Mutating a nanobody against a DUF551 domain-containing protein

The starting design is a 119-residue nanobody (VHH) that sits across the strands and neighbouring loops of its target, a DUF551 domain-containing protein.

Target sequence: MDDNGNQWVNVEHRLPESKEGMWSKEVIALTDTGDVFKLSCMGSYWQRTKAFIDSGASKVTHWMPLNYPDD

Starting nanobody: QVKLQESGGGLVQPGESLTLSCAVSVRVSSFNHMGWYRQAPGKQREMVASIFSNGSLSYLDSVKGRFTVSRDNTKNTVKLQMNSLKPEDTAIYYCNALGISRDDIDNYWGQGTQVTVSS

The predicted pose of the binder on its target:
Amino acid sequence: MDDNGNQWVNVEHRLPESKEGMWSKEVIALTDTGDVFKLSCMGSYWQRTKAFIDSGASKVTHWMPLNYPDD
Amino acid sequence: QVKLQESGGGLVQPGESLTLSCAVSVRVSSFNHMGWYRQAPGKQREMVASIFSNGSLSYLDSVKGRFTVSRDNTKNTVKLQMNSLKPEDTAIYYCNALGISRDDIDNYWGQGTQVTVSS
């Protein structure tokens, strides 16, 4: 298998894990415009950073976990 | 340096077909996401069709059943087969490739190819 260990997740299938009323860990988010941002999610609500707003994107479609090595 | 070059656009009548092709200067298997986006005058760029690294595909709802995206790892190309074209499909179509590594997110775009479907 040539999997890279990170897989895009469709927001319609699963959202980043978060406790009720709390932001998720930051993830790599792909938008409907093809722009990519590091964003957090609260339930189904995605963080609206200035960069996100300025891109004109209306929604996140897919996300991928940020996988930095533990040191 | 990664380069993407679209081809295959043109002027067609409603109901006709076009095949767009995107030549990539590096192995297409190197990318986490590849796809086609389009932008019509006065509108925001929108996803048309995507190929994810695990082989799954995603399509804009209005093109499902009409458009098919594919990747040829041997020829380093990504193609978009567009059938049953409608005037609302008129746009500049862009090839996109997204590479994600530990240190960088690299989002590459081609220059675009015009597709015009006469009304």
């Amino acid at each position: 298998m040539d999997d890279n260990g990170n897989q895009w997740v469709n927001v319609e299938h699963r959202l980043p894990e978060s406790k009720e009323g709390m932001w998720s860990k930051e993830v790599i988010a792909l938008t409907d415009t093809g722009d990519v941002f590091k964003l957090s999610c609260m339930g189904s609500y995605w963080q609206r950073t200035k960069a996100f707003i300025d891109s004109g994107a209306s929604k996140v479609t897919h996300w991928m976990p940020l996988n930095y090595p533990d040191d | 340096q990664v380069k993407l070059q679209e081809s295959g656009g043109g002027l067609v009548q409603p109901g006709e077909s076009l095949t767009l092709s995107c030549a990539v200067s590096v192995r297409v298997s190197s990318f986490n996401h590849m796809g086609w986006y389009r932008q019509a005058p006065g509108k925001q760029r929108e996803m048309v069709a995507s190929i994810f690294s695990n082989g799954s595909l995603s399509y804009l709802d209005s093109v499902k059943g009409r458009f098919t995206v594919s990747r040829d790892n041997t020829k380093n190309t990504v193609k978009l087969q567009m059938n049953s074209l409608k005037p609302e499909d008129t746009a500049i179509y862009y090839c996109n490739a997204l590479g994600i590594s530990r240190d960088d997110i690299d989002n590459y775009w081609g220059q675009g190819t015009q597709v015009t479907v006469s009304s």

The binder's CDR3 loop lays Leu98, Ile100 and Ile105 over a hydrophobic patch formed by target Trp8, Ile28, Val36 and Met64. Binder His33 and Phe52 meet target Leu30, while Arg45 in the nanobody framework forms a salt bridge with target Asp35. Numbering runs sequentially along each chain, without an antibody scheme. All structures and binding effects here are computed, not measured.

1. Q: What does H33Y/F52Y/I105T, one mutation in each CDR, do?

A: It brings a large predicted loss. Binder His33 originally touches target Leu30, Phe52 touches target Trp8, Leu30 and His62, and Ile105 covers target Ile28, Val36 and Lys38. The candidate cannot be placed reliably. Larger rings or a polar threonine may suit these surfaces poorly, but their effects cannot be separated.

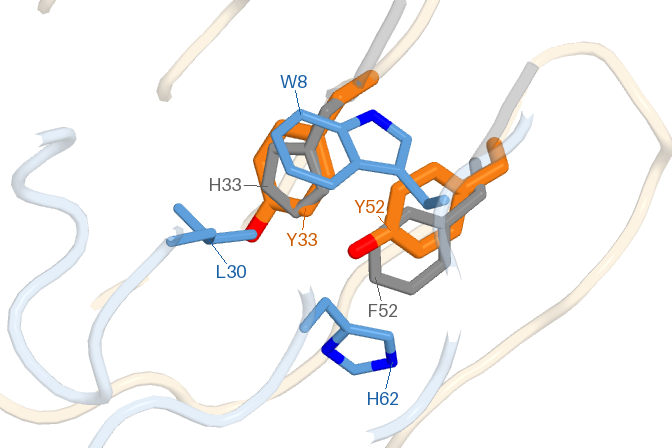
F52Y and H33Y overlaid on the earlier pose, with old side chains gray, new ones orange, and target Trp8, Leu30 and His62 blue. The close-ups each come from a single predicted structure, whose polar contacts are dashed; the description keeps to bonds found in a majority of the models.

2. Q: How does F31L/N54D/N107Q, also spanning the three CDRs, fare?

A: Predicted affinity decreases sharply, and no dependable pose emerges. Beforehand, binder Phe31 has no steady contact, Asn54 grazes target Gln7, and Asn107 hydrogen-bonds to the backbone of target Gly34. Glutamine's extra length could spoil that bond, though the other mutations may contribute.

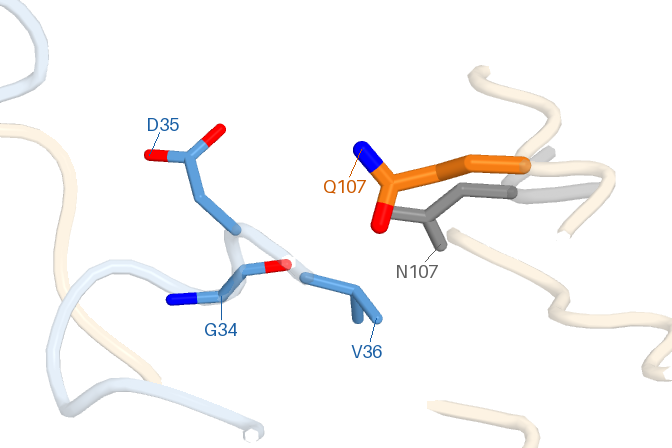
N107Q beside target Gly34, Asp35 and Val36.

3. Q: What comes of G99L in CDR3?

A: The predicted effect is positive, and this becomes the working design. Neither glycine nor leucine touches the target steadily, so contacts do not explain the gain. Replacing a flexible glycine might help the loop hold its shape.

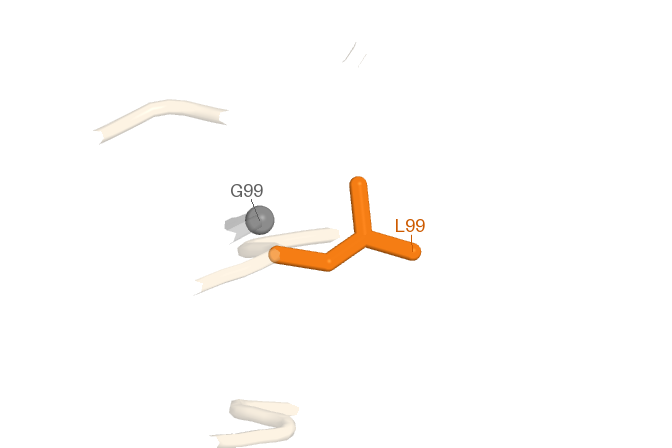
G99L, with no target residue close enough to draw.

4. Q: What about S53P/I100K/I105T, in CDR2 and CDR3?

A: The result is a large predicted loss, with no trustworthy placement. In the working design, Ser53 hydrogen-bonds to the backbone of target Gly5, and both isoleucines cover the hydrophobic patch. Proline removes the serine's hydroxyl, while lysine and threonine bring charge and polarity to a greasy surface. Any of these could be costly.

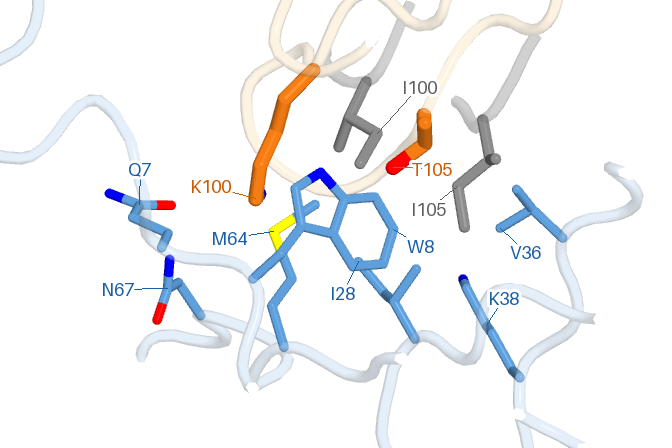
I100K and I105T among target Trp8, Ile28, Val36, Lys38 and Met64.

5. Q: What does F52Y in CDR2 do alone?

A: Its predicted effect is strongly negative. Binder Phe52 rests against target Trp8 and His62, whereas tyrosine meets Asn6, Gln7 and Trp8 and hydrogen-bonds to the Trp8 backbone. The pose shifts, and although new contacts form, binder Asn32, His33 and Tyr37 lose their respective links to target Trp8, Leu30 and Thr33. Accommodating the hydroxyl seems to cost more than it returns in this setting.

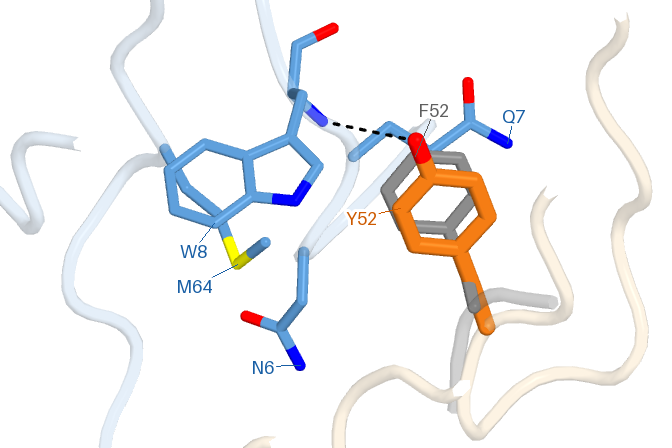
F52Y near target Asn6, Gln7 and Trp8, with the old binder overlaid on the new pose.

6. Q: And H33R alone, in CDR1?

A: Predicted affinity decreases steeply. Histidine touches target Trp8 and Leu30, but arginine keeps only Leu30. Losing the ring's contact with tryptophan may matter here, even though binder Arg102 gains a salt bridge to target Asp71.

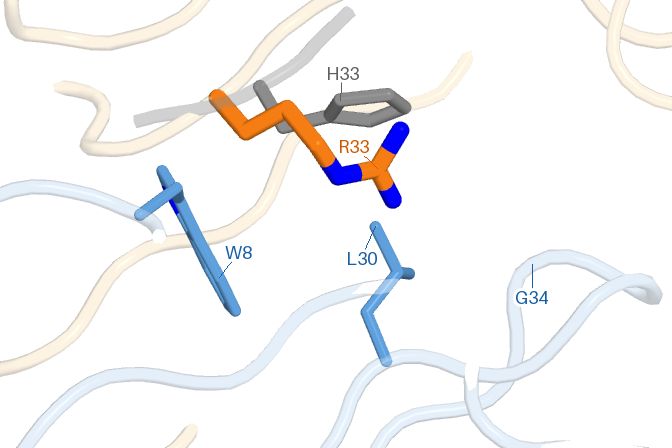
H33R with target Trp8, Leu30 and Gly34.

7. Q: How does D103T in CDR3 compare?

A: The predicted effect is neutral, so the working design keeps Asp103. Neither side chain makes steady contact with the target, which may be why removing the charge matters little.

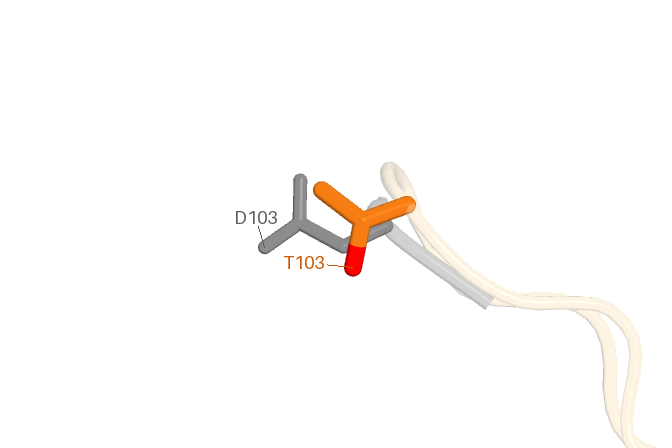
D103T, with no target residue within drawing range.

8. Q: What follows from N32R/H33Y/I105T, in CDR1 and CDR3?

A: A large predicted loss follows, and the pose becomes uncertain. Before mutation, the backbone of binder Asn32 hydrogen-bonds to target Trp8, His33 touches target Trp8 and Leu30, and Ile105 lies on the target's strands. Added bulk in CDR1 or reduced hydrophobic cover in CDR3 could be responsible.

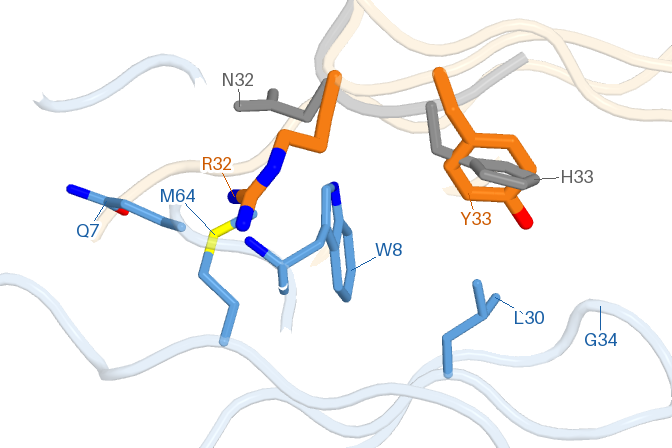
N32R and H33Y overlaid on the earlier pose, near target Gln7, Trp8 and Leu30.

9. Q: What happens with N107M in CDR3?

A: The predicted effect is strongly negative. Methionine cannot reproduce asparagine's hydrogen bond to the backbone of target Gly34, and this mutation alone leaves the binder without a reliable pose. The small polar contact appears to help position the loop.

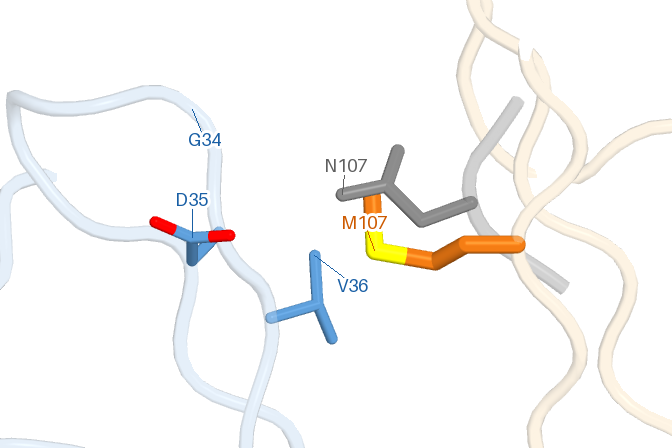
N107M next to target Gly34, Asp35 and Val36.

10. Q: Where does H33R/F52Y/R102Y, across all three CDRs, lead?

A: Predicted affinity increases, and all three mutations enter the working design. Binder Arg33 keeps target Leu30 but gives up Trp8, while Tyr52 keeps target Trp8 and trades His62 for Asn6. Binder Tyr102 reaches target Pro69, where arginine has no steady contact in the previous working design. The backbone of binder Asp103 gains a hydrogen bond to target Lys38, and Asn32 now bonds to target Trp8 through its side chain instead of its backbone.

H33R and F52Y each give a large predicted loss alone, so context matters. R102Y is never tested alone, leaving open whether it drives the gain or the three cooperate.

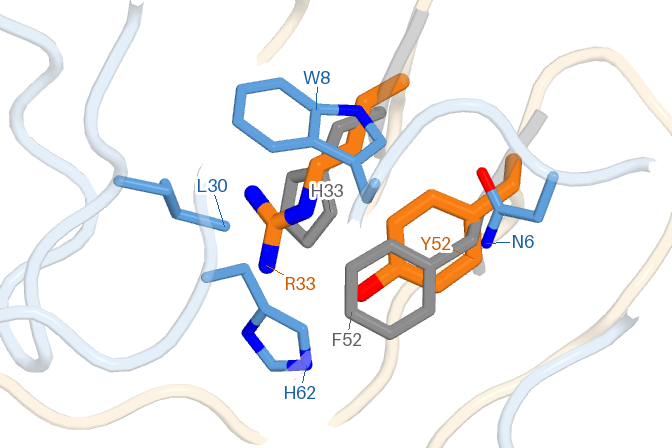
F52Y and H33R with target Asn6, Trp8, Leu30 and His62.

11. Q: What is the effect of I100F in CDR3?

A: It produces a large predicted loss. Isoleucine nestles among target Trp8, Ile28 and Met64, but phenylalanine finds no steady partner. The pose shifts, and binder Asp103 and Ile105 lose their links to target Lys38. Both side chains are hydrophobic, so size and shape probably make the difference.

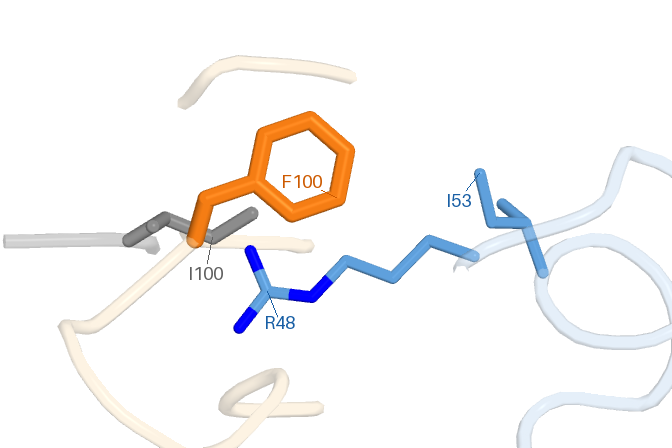
I100F with target Arg48 and Ile53, the old binder overlaid on the new pose.

12. Q: How does S101Y, one position along, turn out?

A: It gives a predicted gain and is carried forward. Neither serine nor tyrosine contacts the target steadily, but neighbouring binder Tyr102 picks up target Tyr68. The benefit may be indirect, through the shape of the loop.

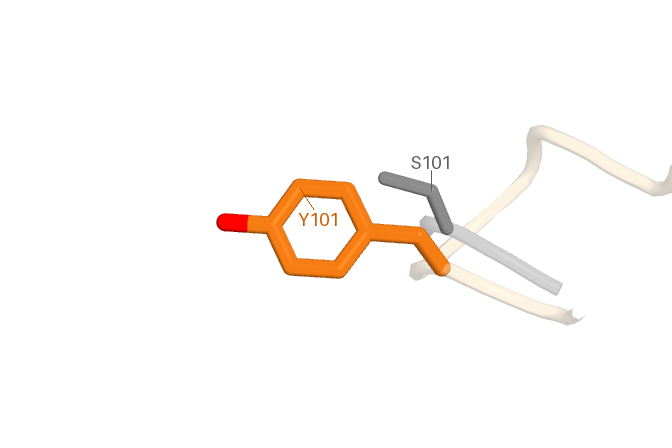
S101Y, with no target residue near enough to show.

13. Q: What does D103T do in the current CDR3?

A: Predicted affinity is essentially unchanged, and Asp103 stays. Aspartate now touches target Tyr68 and uses its backbone to hydrogen-bond with target Lys38 and Asn67. Threonine keeps Lys38 and Tyr68, drops the Asn67 bond and touches target Leu66, apparently an even trade.

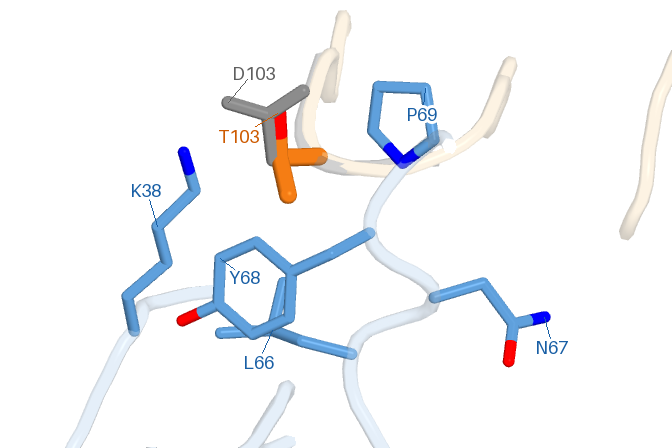
D103T among target Lys38, Leu66, Asn67 and Tyr68.

14. Q: What results from S53T/N54D/Y102R, in CDR2 and CDR3?

A: Predicted affinity decreases greatly, with no credible pose. In the working design, Ser53 only brushes target Met1 and Gly5, Asn54 touches target Asn6, and Tyr102 lies along target Asn67, Tyr68 and Pro69. Losing that ring is a plausible cause, but the CDR2 mutations cannot be excluded.

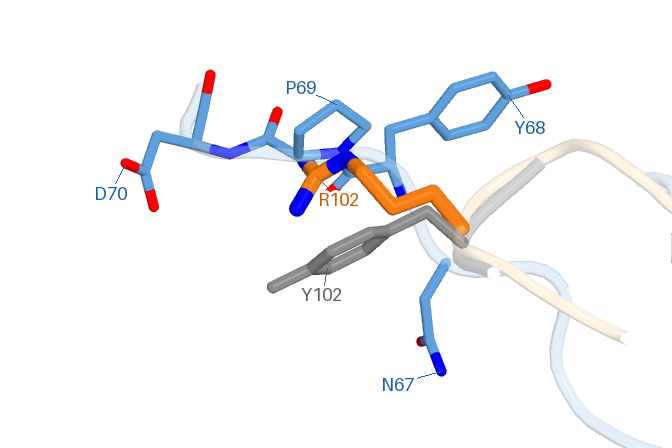
Y102R overlaid on the earlier pose, beside target Asn67, Tyr68, Pro69 and Asp70.

15. Q: How does Y52R in CDR2 fare?

A: The predicted loss is large. Tyrosine leans against target Asn6 and Trp8, while the arginine candidate cannot be positioned with confidence. A flexible, charged chain probably substitutes poorly for a ring beside tryptophan.

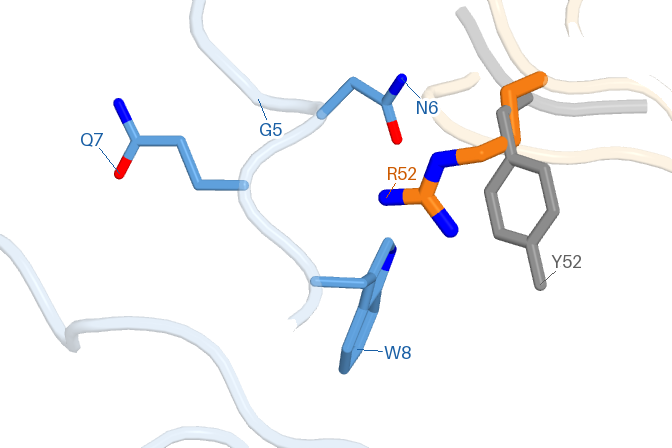
Y52R overlaid on the earlier pose, near target Gly5, Asn6, Gln7 and Trp8.

16. Q: What about N32P/L98A/N107R, in CDR1 and CDR3?

A: The predicted effect is heavily negative, and placement is unreliable. Binder Asn32 and Asn107 normally hydrogen-bond to target Trp8 and Gly34 respectively, while Leu98 covers target Trp8 and Val36. The candidate replaces both amides and trims the leucine, so the cost may be shared.

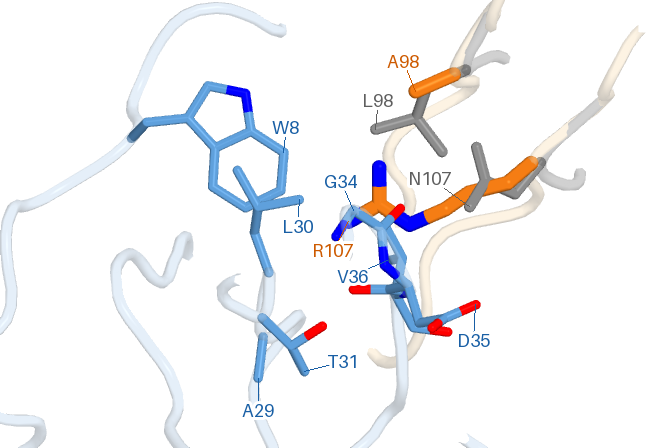
N107R and L98A overlaid on the earlier pose, with target Trp8, Leu30, Gly34 and Val36.

17. Q: What does R33Y/Y52R/I105V, one mutation per CDR, bring?

A: It brings a large predicted loss and no clear pose. It alters binder Arg33 against target Leu30, Tyr52 against target Asn6 and Trp8, and Ile105 against target Ile28, Val36 and Lys38. Y52R already fares badly alone, so this says little about the other two mutations.

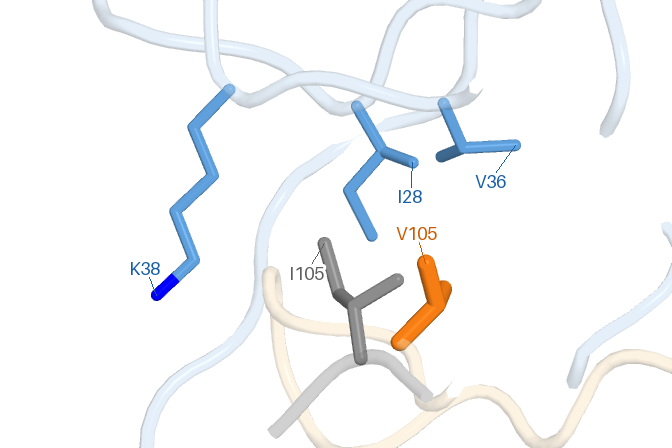
I105V overlaid on the earlier pose, beside target Ile28, Val36 and Lys38.

18. Q: What happens with N107G in CDR3?

A: Predicted affinity decreases sharply, and the pose is unresolved. Glycine has no side chain to bond with the backbone of target Gly34. Since the larger methionine also fares badly, the missing amide is a likelier explanation than crowding alone.

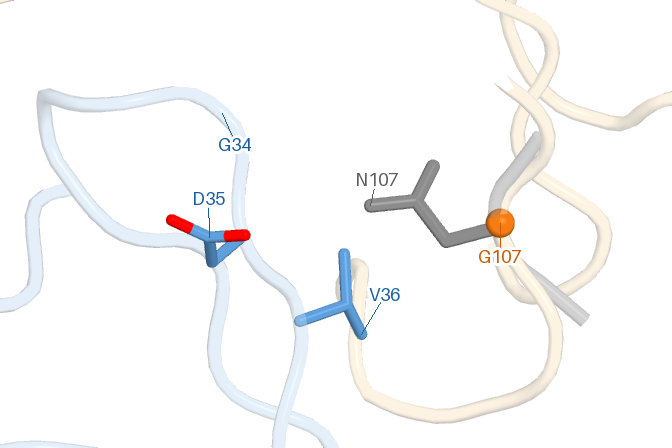
N107G alongside target Gly34, Asp35 and Val36.

The best design overall is candidate 12, carrying H33R/F52Y/G99L/S101Y/R102Y. It shows a large predicted gain over the start, with a confidently modelled interface.

Final nanobody: QVKLQESGGGLVQPGESLTLSCAVSVRVSSFNRMGWYRQAPGKQREMVASIYSNGSLSYLDSVKGRFTVSRDNTKNTVKLQMNSLKPEDTAIYYCNALLIYYDDIDNYWGQGTQVTVSS

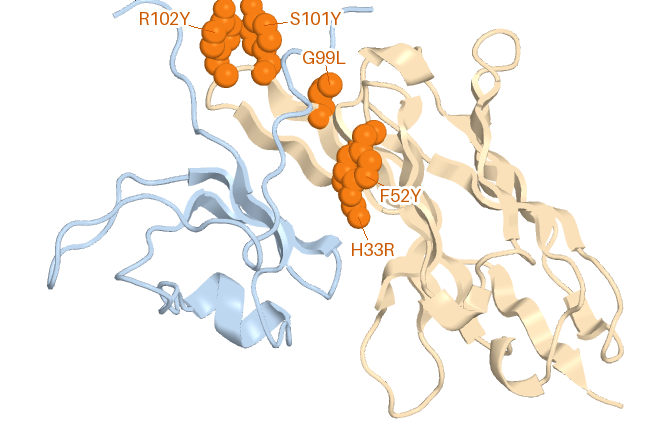
The whole final complex, with the target pale blue, the binder pale orange and side chains that differ from the start as orange spheres.

What does this target want from a binder? The predictions favor aliphatic cover for target Trp8, Ile28, Val36 and Met64, supplied by binder Leu98, Ile100 and Ile105, although only position 100 is tested alone. They also favor an aromatic ring at binder position 52 beside target Trp8, and asparagine at 107 to bond with the backbone of target Gly34. Binder Asn32 adds a hydrogen bond to target Trp8. Framework Tyr37, Gln44, Arg45 and Trp109 meet the target around Thr33 to Asp35, but no mutation probes them.

The favored CDR3 places Tyr102 along target Asn67 to Pro69, with Leu99 and Tyr101 perhaps shaping the loop and either aspartate or threonine at 103. Binder Arg33 and Tyr52 come out ahead only together with Tyr102. The predictions argue against introducing either alone, and against phenylalanine at 100, arginine at 52 or giving up Asn107.